# A nanobody on the helices of a tetratricopeptide repeat protein

The surface this nanobody covers is a row of helices and connecting loops on a tetratricopeptide repeat protein from Pseudomonadota. Aromatic and aliphatic side chains lie there among acidic and amide groups. All structures and binding effects described here come from computation, not experiment.

Target sequence: ADGRGVRQDDAQAVQWYRKAVEQGYAEAQTNLGLMYADGRGVRQDDAQAVQWYRKAAEQGLAEAQFNLGLMYYNGQGVRQNLVIAKEWYGKACDNGLQQGCDAYRELNQAGN

Starting nanobody: EVQLVESGGGLVQAGGSLRLSCAASGFRVLFGDMYWYRQAPGKQRVVVASIVGGFYTRYSNSVKGRFTISRDNAKNTVYLQMNSLKPEDTAVYYCAREGRAGYRDTTHWGQGTQVTVSS

Folding the sequences together gives this model.
Amino acid sequence: ADGRGVRQDDAQAVQWYRKAVEQGYAEAQTNLGLMYADGRGVRQDDAQAVQWYRKAAEQGLAEAQFNLGLMYYNGQGVRQNLVIAKEWYGKACDNGLQQGCDAYRELNQAGN
Amino acid sequence: EVQLVESGGGLVQAGGSLRLSCAASGFRVLFGDMYWYRQAPGKQRVVVASIVGGFYTRYSNSVKGRFTISRDNAKNTVYLQMNSLKPEDTAVYYCAREGRAGYRDTTHWGQGTQVTVSS
Repeated sequence: ADGRGVRQDDAQAVQWYRKAVEQGYAEAQTNLGLMYADGRGVRQDDAQAVQWYRKAAEQGLAEAQFNLGLMYYNGQGVRQNLVIAKEWYGKACDNGLQQGCDAYRELNQAGN
Repeated sequence: EVQLVESGGGLVQAGGSLRLSCAASGFRVLFGDMYWYRQAPGKQRVVVASIVGGFYTRYSNSVKGRFTISRDNAKNTVYLQMNSLKPEDTAVYYCAREGRAGYRDTTHWGQGTQVTVSS
């Protein structure tokens, strides 16, 4: 497969997401965060991933809330903080993401 | 310590199905980015499926529509359901947890499980 074609598609996707985030679309903010977390179409950067996930999470998107919780759980792009991680997982749970409920429960059972 | 143990490989006829399992210990799969790789004879190890960002599944074009990655958080296990198998799917399959530079994590690999698909 042509590696240039694959990288070009990722770069074009990032360009599209950058335009969409200017309009405040939470899904675009989440997807841009994922591109930074994976280094797809941009240089990998956890701090940027956190920034974009936070914007989407504050708009109530459960997927972004879970991903932000994961960044705090792992200390990726932010200092590790299991209490904050649990809070974001709980919000994801409240917004209908079962994975958030499972994550909240596991951290709660571990004494966080 | 992190350990990943693959199982479920074997010999299967073309068109058949197998389910690979990856039992994890030393971390919770719920909180990890988890991957299945394969290495065909004489080839580089390549990603065939992943769960990234907590719930985003991705597949290589060669397996999309035929393979499904999933996990069972209660059993701390990741699965690869492989349907409509082809001889070109013959490879050693590895489960992996990706580490990231700067967080003291490293990529952790299982021992691999052989899948052989006969014509």

Numbering is sequential along each chain, not by an antibody scheme. Replacements are always in the binder, and each mutant is compared with the parent sequence, the best design up to that point.

## CDR2 and the neighbouring loops

In F55E + R58N, the outgoing Phe55 rests on target Glu63, Phe66 and Leu97, while Arg58 pairs with target Asp38 beside Arg40. The pair is expected to hurt. The mutant cannot be placed reliably, but a glutamate near target Glu63 plausibly trades packing for repulsion.

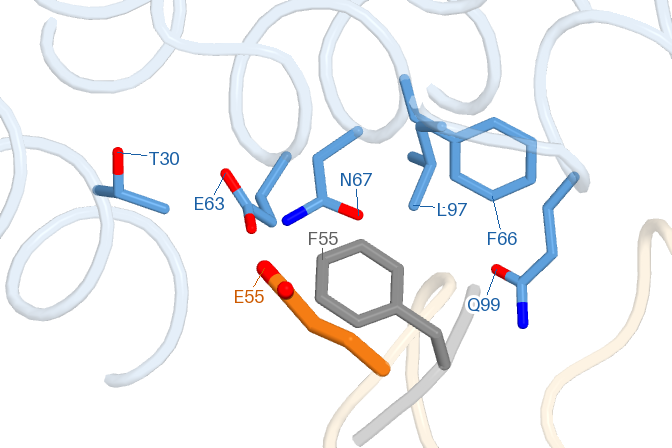
F55E near target Glu63, Phe66 and Leu97, with the old side chain gray, the new one orange and target residues blue. Here and below, any dashes link polar atoms that lie close in one sampled model; a bond that most other predictions lack is treated as absent in the text.

L30R + R100Y replaces a leucine lying against target Asp102 and Ala103, and an arginine that forms a salt bridge with target Asp46, hydrogen-bonds to the Ala37 backbone and touches Gln76. This is expected to hurt badly. No dependable pose emerges, and the lost nonpolar contact, the lost charge pair or both could be responsible.

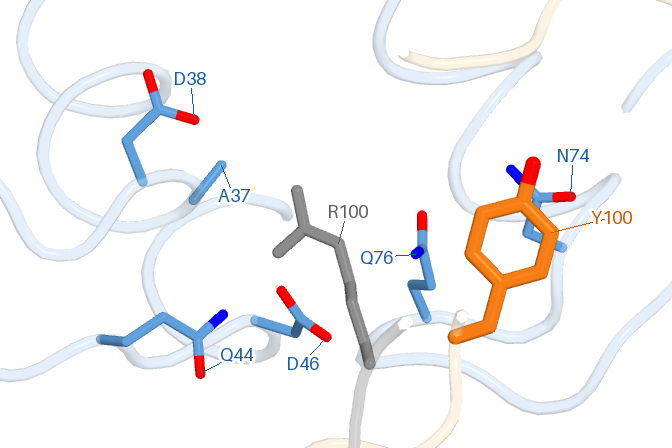
R100Y laid onto the earlier pose, near target Ala37, Asp46 and Gln76.

L30Y + F55M alters the same leucine along with the ring on target Phe66 and Leu97. It is expected to hurt severely. The binding geometry is uncertain, though the result suggests that hydrophobic character alone is not enough for at least one of these sites.

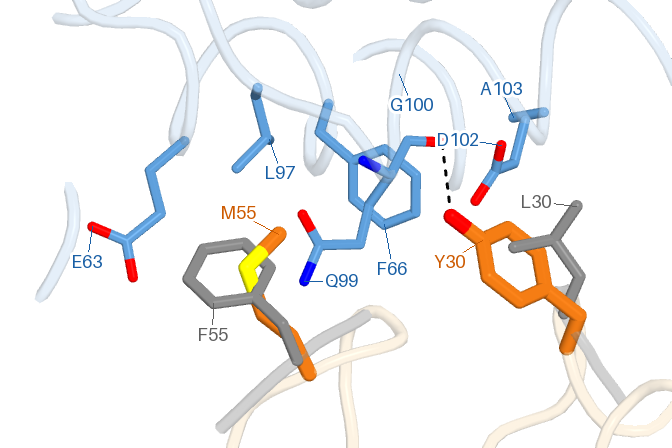
L30Y + F55M with target Phe66, Leu97, Asp102 and Ala103.

G54L adds a side chain where glycine only grazes target Phe66, Asn67, Leu70 and Gln99. It is expected to help and is carried forward. Leu54 sits against target Phe66, Leu97 and Gln99 and makes a backbone hydrogen bond to Asn67, probably filling spare nonpolar space. The pose also shifts: binder Leu30 reaches target Phe66 as Phe55 leaves it, and the backbone of binder Phe31 bonds to target Asn74.

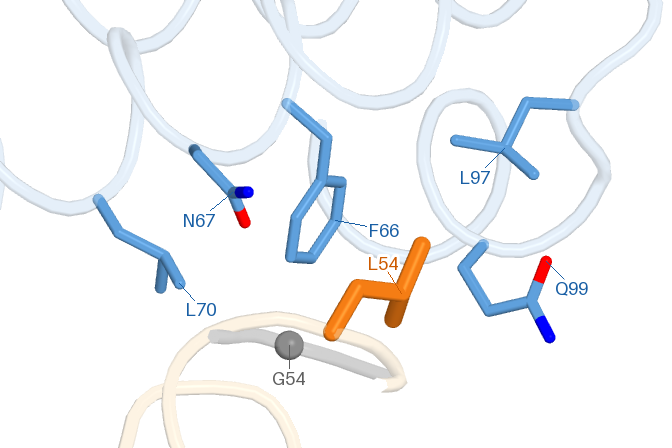
G54L among target Phe66, Asn67, Leu97 and Gln99.

L54M exchanges that leucine on target Phe66, Leu97 and Gln99 for methionine. The replacement is expected to hurt. Met54 keeps these contacts and adds target Glu63, which binder Phe55 loses. The branched, less flexible leucine may fit better beside its neighbours.

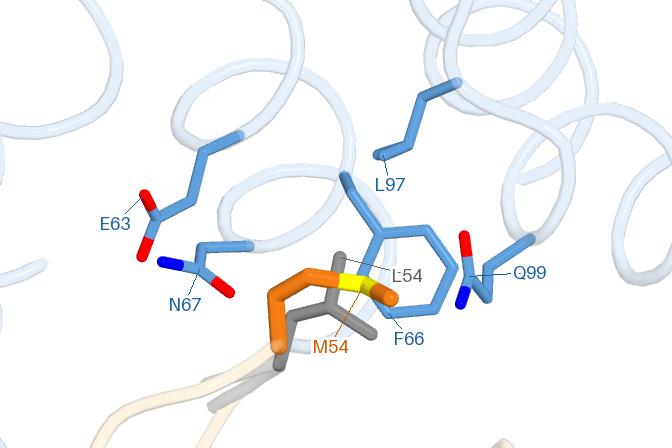
L54M with target Glu63, Phe66, Leu97 and Gln99.

## CDR1 and the surface around target Tyr73

In G32Y + G99S, Gly32 has no lasting target contact, and the Gly99 backbone bonds to target Gln76. Together the replacements are expected to help, and both enter the parent sequence. Tyr32 leans on target Tyr73, whereas Ser99 has no regular partner. Aromatic packing is the likelier explanation, although this mutant does not separate the two.

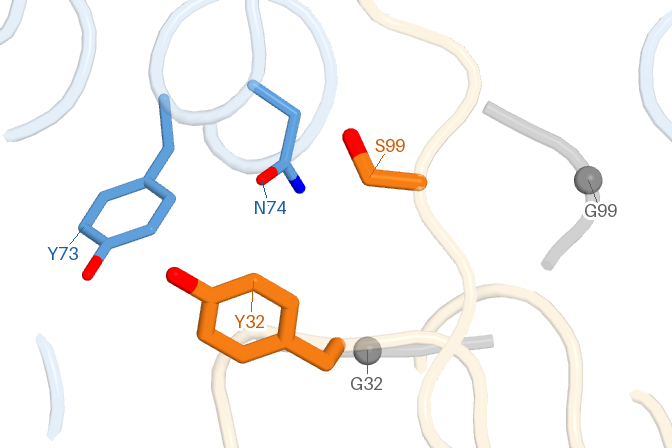
G32Y + G99S with target Tyr73 and Asn74.

F31I removes a ring surrounded by target Leu70, Tyr73, Tyr89, Ala103 and Glu106. This single change is expected to hurt greatly. There is no trustworthy pose to inspect, but the shorter, beta-branched isoleucine probably cannot fill the space that a flat ring occupies.

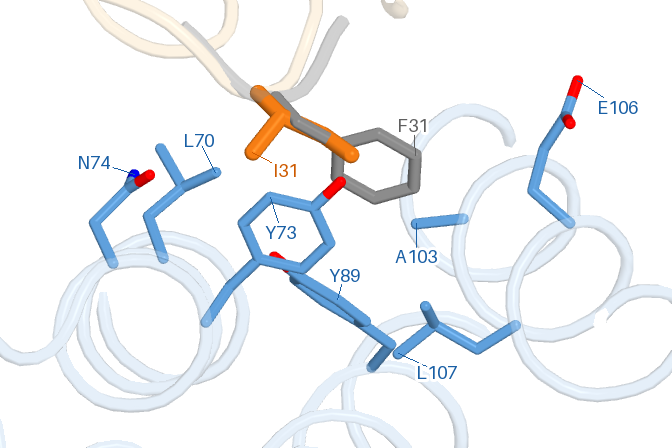
F31I laid onto the earlier pose, among target Leu70, Tyr73, Tyr89 and Ala103.

L30V shortens the side chain touching target Phe66, Gln99, Asp102 and Ala103. It is expected to hurt badly, and the complex is not modelled with confidence. Since mutants carrying arginine or tyrosine here also fare poorly, leucine's reach and shape seem to matter.

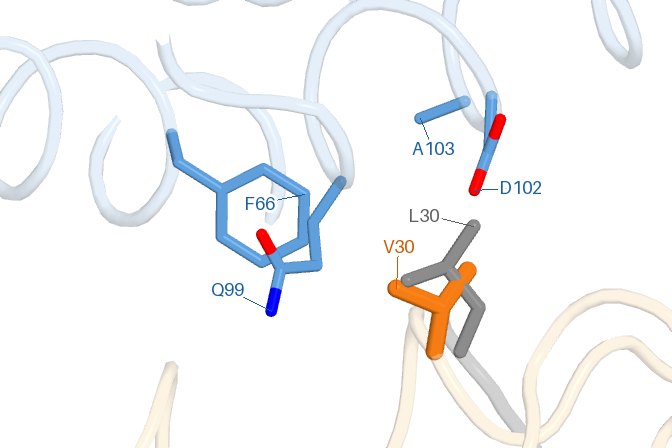
L30V with target Phe66, Gln99, Asp102 and Ala103.

Y32W enlarges the ring resting on target Tyr73. The swap is expected to hurt. Trp32 only brushes target Tyr73 and Asn74, so the larger ring apparently cannot settle as tyrosine does.

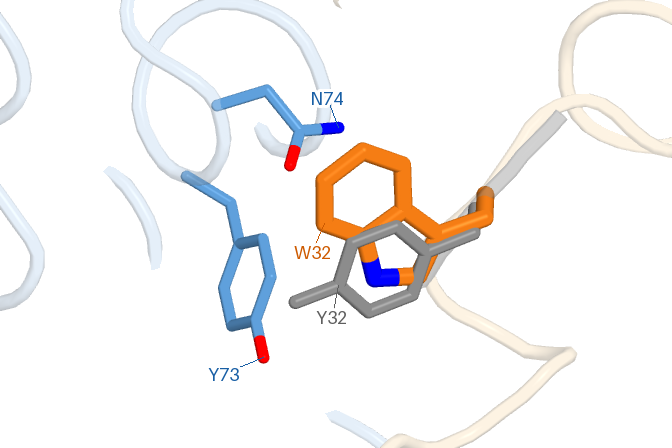
Y32W beside target Tyr73 and Asn74.

Y32S + V52H changes the same tyrosine and a valine at the fringe of target Leu34 and Asp38. The combination is expected to hurt considerably. Ser32 loses target Tyr73, His52 scarcely meets Asp38, and binder Phe31 and Arg100 lose hydrogen bonds to target Asn74 and Ala37, respectively. The disturbance seems to spread beyond the replaced residues.

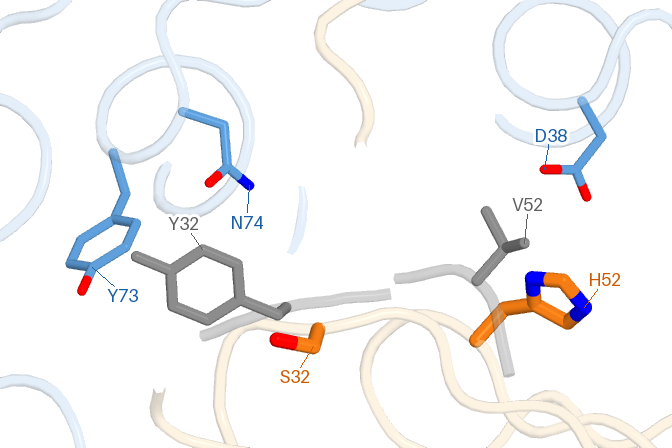
Y32S + V52H with target Asp38, Tyr73 and Asn74.

## CDR3 and the flank of CDR2

D105R reverses the charge of a residue with no persistent target contact. It is expected to help, and the parent sequence takes it up. Arg105 finds no partner either, so contacts do not explain the gain. Longer-range attraction to the target's acidic groups is one possibility.

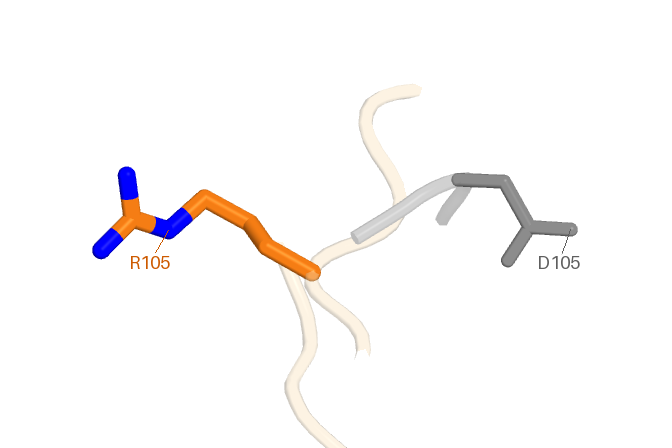
D105R with the old binder laid onto the new pose and no target residue close enough to draw.

Y56S + Y103G removes two rings: Tyr56 lies on target Leu34 and Asp38, while Tyr103 no longer holds its starting contacts around target Asp46 and Gln76. This mutant is expected to help and becomes the parent sequence. Ser56 still touches target Leu34, and binder Gly102 gains a backbone-to-backbone hydrogen bond with target Gly75. Glycine at 103 may let the loop bend into that bond, but neither replacement is tested alone.

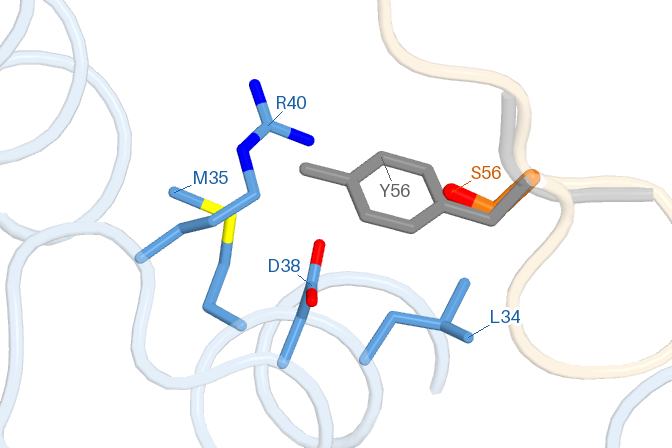
Y56S near target Leu34, Met35, Asp38 and Arg40.

S56W + S99L enlarges the serine on target Leu34 and the serine grazing target Gln76. Little difference is expected, and the parent sequence stays. Trp56 covers target Asn31, Leu34 and Met35, and Leu99 meets Asn74, but the bond to target Gly75 and the packing of binder Arg100 on target Gln76 disappear. Gains and losses may cancel.

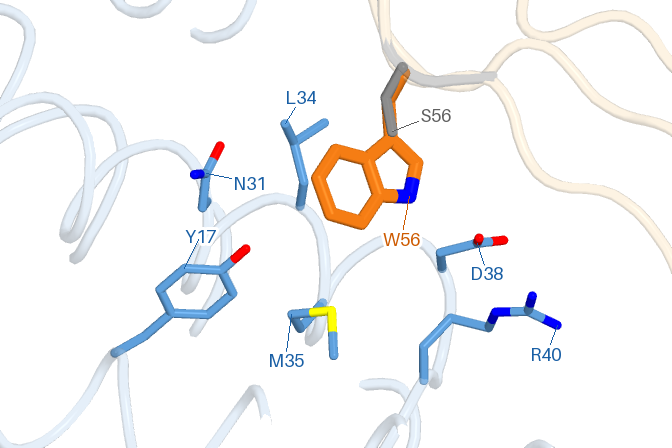
S56W near target Asn31, Leu34 and Met35.

F31I + R58E replaces the ring among target Leu70, Tyr73 and Tyr89, plus the arginine lying against target Arg40. The pair is expected to hurt severely and yields no reliable pose. Glutamate might seem a better neighbour for Arg40, but it does not rescue F31I, and its own effect cannot be read here.

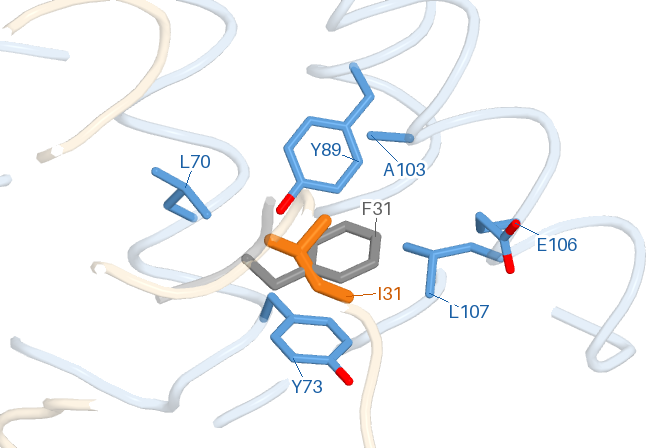
F31I among target Leu70, Tyr73, Tyr89 and Glu106.

S99N changes only the serine that skims target Gln76. It is expected to be neutral and is not kept. Asn99 makes just glancing contact with target Asn74 and Gln76, probably too little to matter.

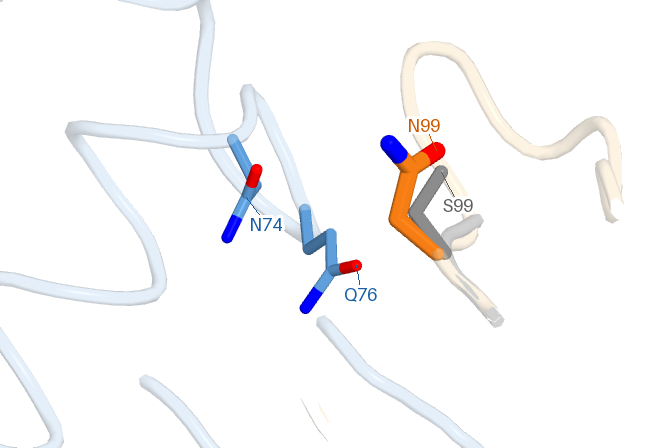
S99N beside target Asn74 and Gln76.

S99R + A101S alters that serine and an alanine loosely adjoining target Asn74, Gly75 and Gln76. They are expected neither to help nor to hurt, so the parent sequence stands. Arg99 lies against target Asn74 and bonds to its backbone, while binder Gly102 loses its bond to target Gly75. This looks like an even exchange.

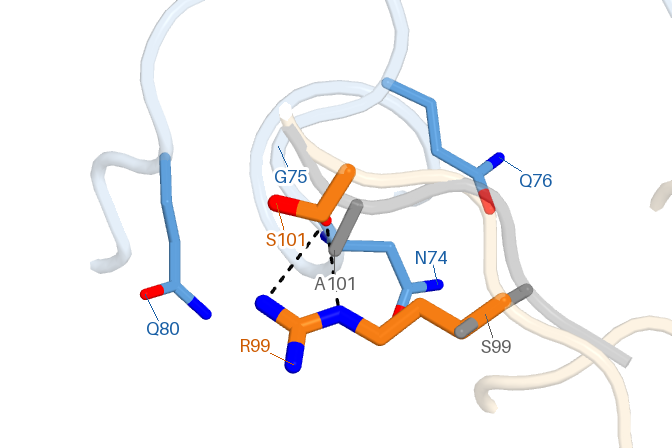
S99R + A101S with target Asn74, Gly75 and Gln76.

## Around target Ala37 and Gln76

In V52I + G53R, Val52 presses on target Asp38, and Gly53 lightly touches target Leu34, Asn67 and Leu70. The mutant is expected to hurt greatly. Arg53 packs against those residues and bonds to target Gln76, yet Ile52 nearly loses Asp38, binder Leu54 loses its bond to target Asn67, and binder Tyr32 and Phe55 give up some packing. The added bulk may wedge the neighbouring residues out of place.

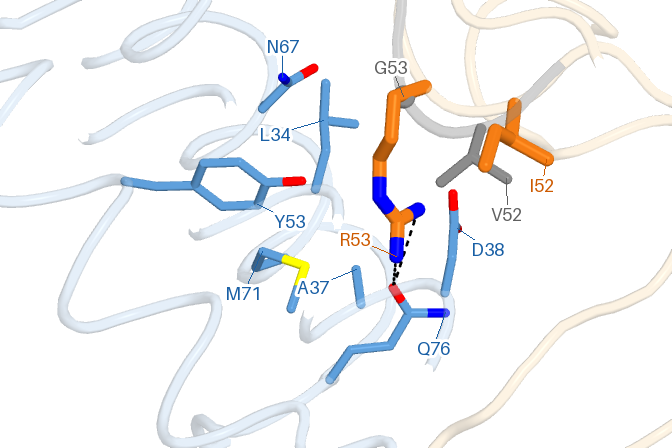
V52I + G53R with target Leu34, Asp38, Asn67 and Gln76.

Y32M + R100Q replaces the ring on target Tyr73 and Asn74 and the arginine engaging target Ala37, Gln44, Asp46 and Gln76. It is expected to hurt badly. Met32 hardly reaches Asn74. Gln100 hydrogen-bonds to Asp46 and touches Gln76 but cannot form a salt bridge, and the bond to target Gly75 also goes. Either replacement, or both, could account for the loss.

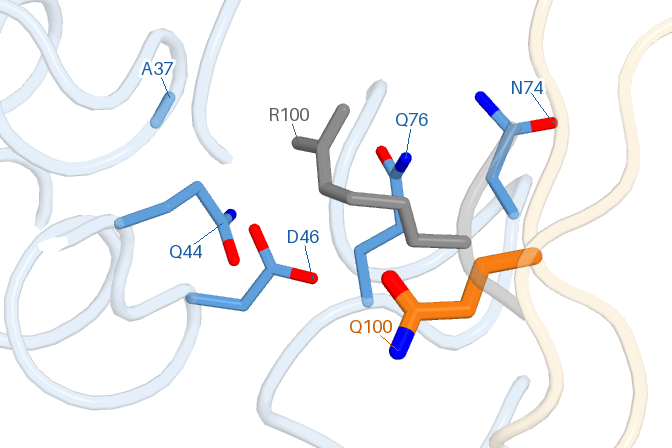
R100Q with target Ala37, Gln44, Asp46 and Gln76.

## The whole interface

The best design of the series carries G32Y + G54L + Y56S + G99S + Y103G + D105R. It is predicted to be a far better binder than the start, with a confidently modelled interface.

Its sequence: EVQLVESGGGLVQAGGSLRLSCAASGFRVLFYDMYWYRQAPGKQRVVVASIVGLFSTRYSNSVKGRFTISRDNAKNTVYLQMNSLKPEDTAVYYCARESRAGGRRTTHWGQGTQVTVSS

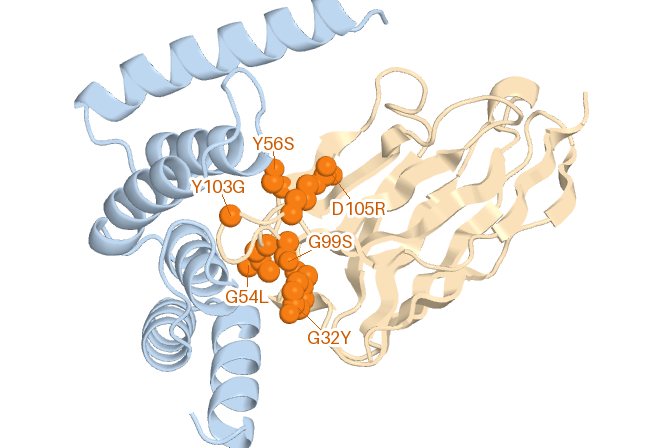
The final complex, with the target pale blue, the binder pale orange and side chains that differ from the start as orange spheres.

The predictions favor closely fitted nonpolar side chains on the target's helices. In CDR1, these are Leu30 by target Phe66 and Ala103, Phe31 among target Leu70, Tyr73 and Tyr89, and Tyr32 on target Tyr73. In CDR2, they favor Leu54 on target Phe66 and Leu97, with Phe55 alongside. At the polar end they favor binder Arg100 paired with target Asp46, although the evidence for Phe55 and Arg100 comes only from double mutants.

Arginine is preferred to aspartate at binder position 105, small residues at 56 and 103 are favored as a pair over tyrosines, and position 99 tolerates varied side chains. The predictions argue against shrinking Leu30 or Phe31, swapping out Tyr32, removing the charge at 100, or crowding positions 52 and 53, where new contacts can come at the cost of established ones.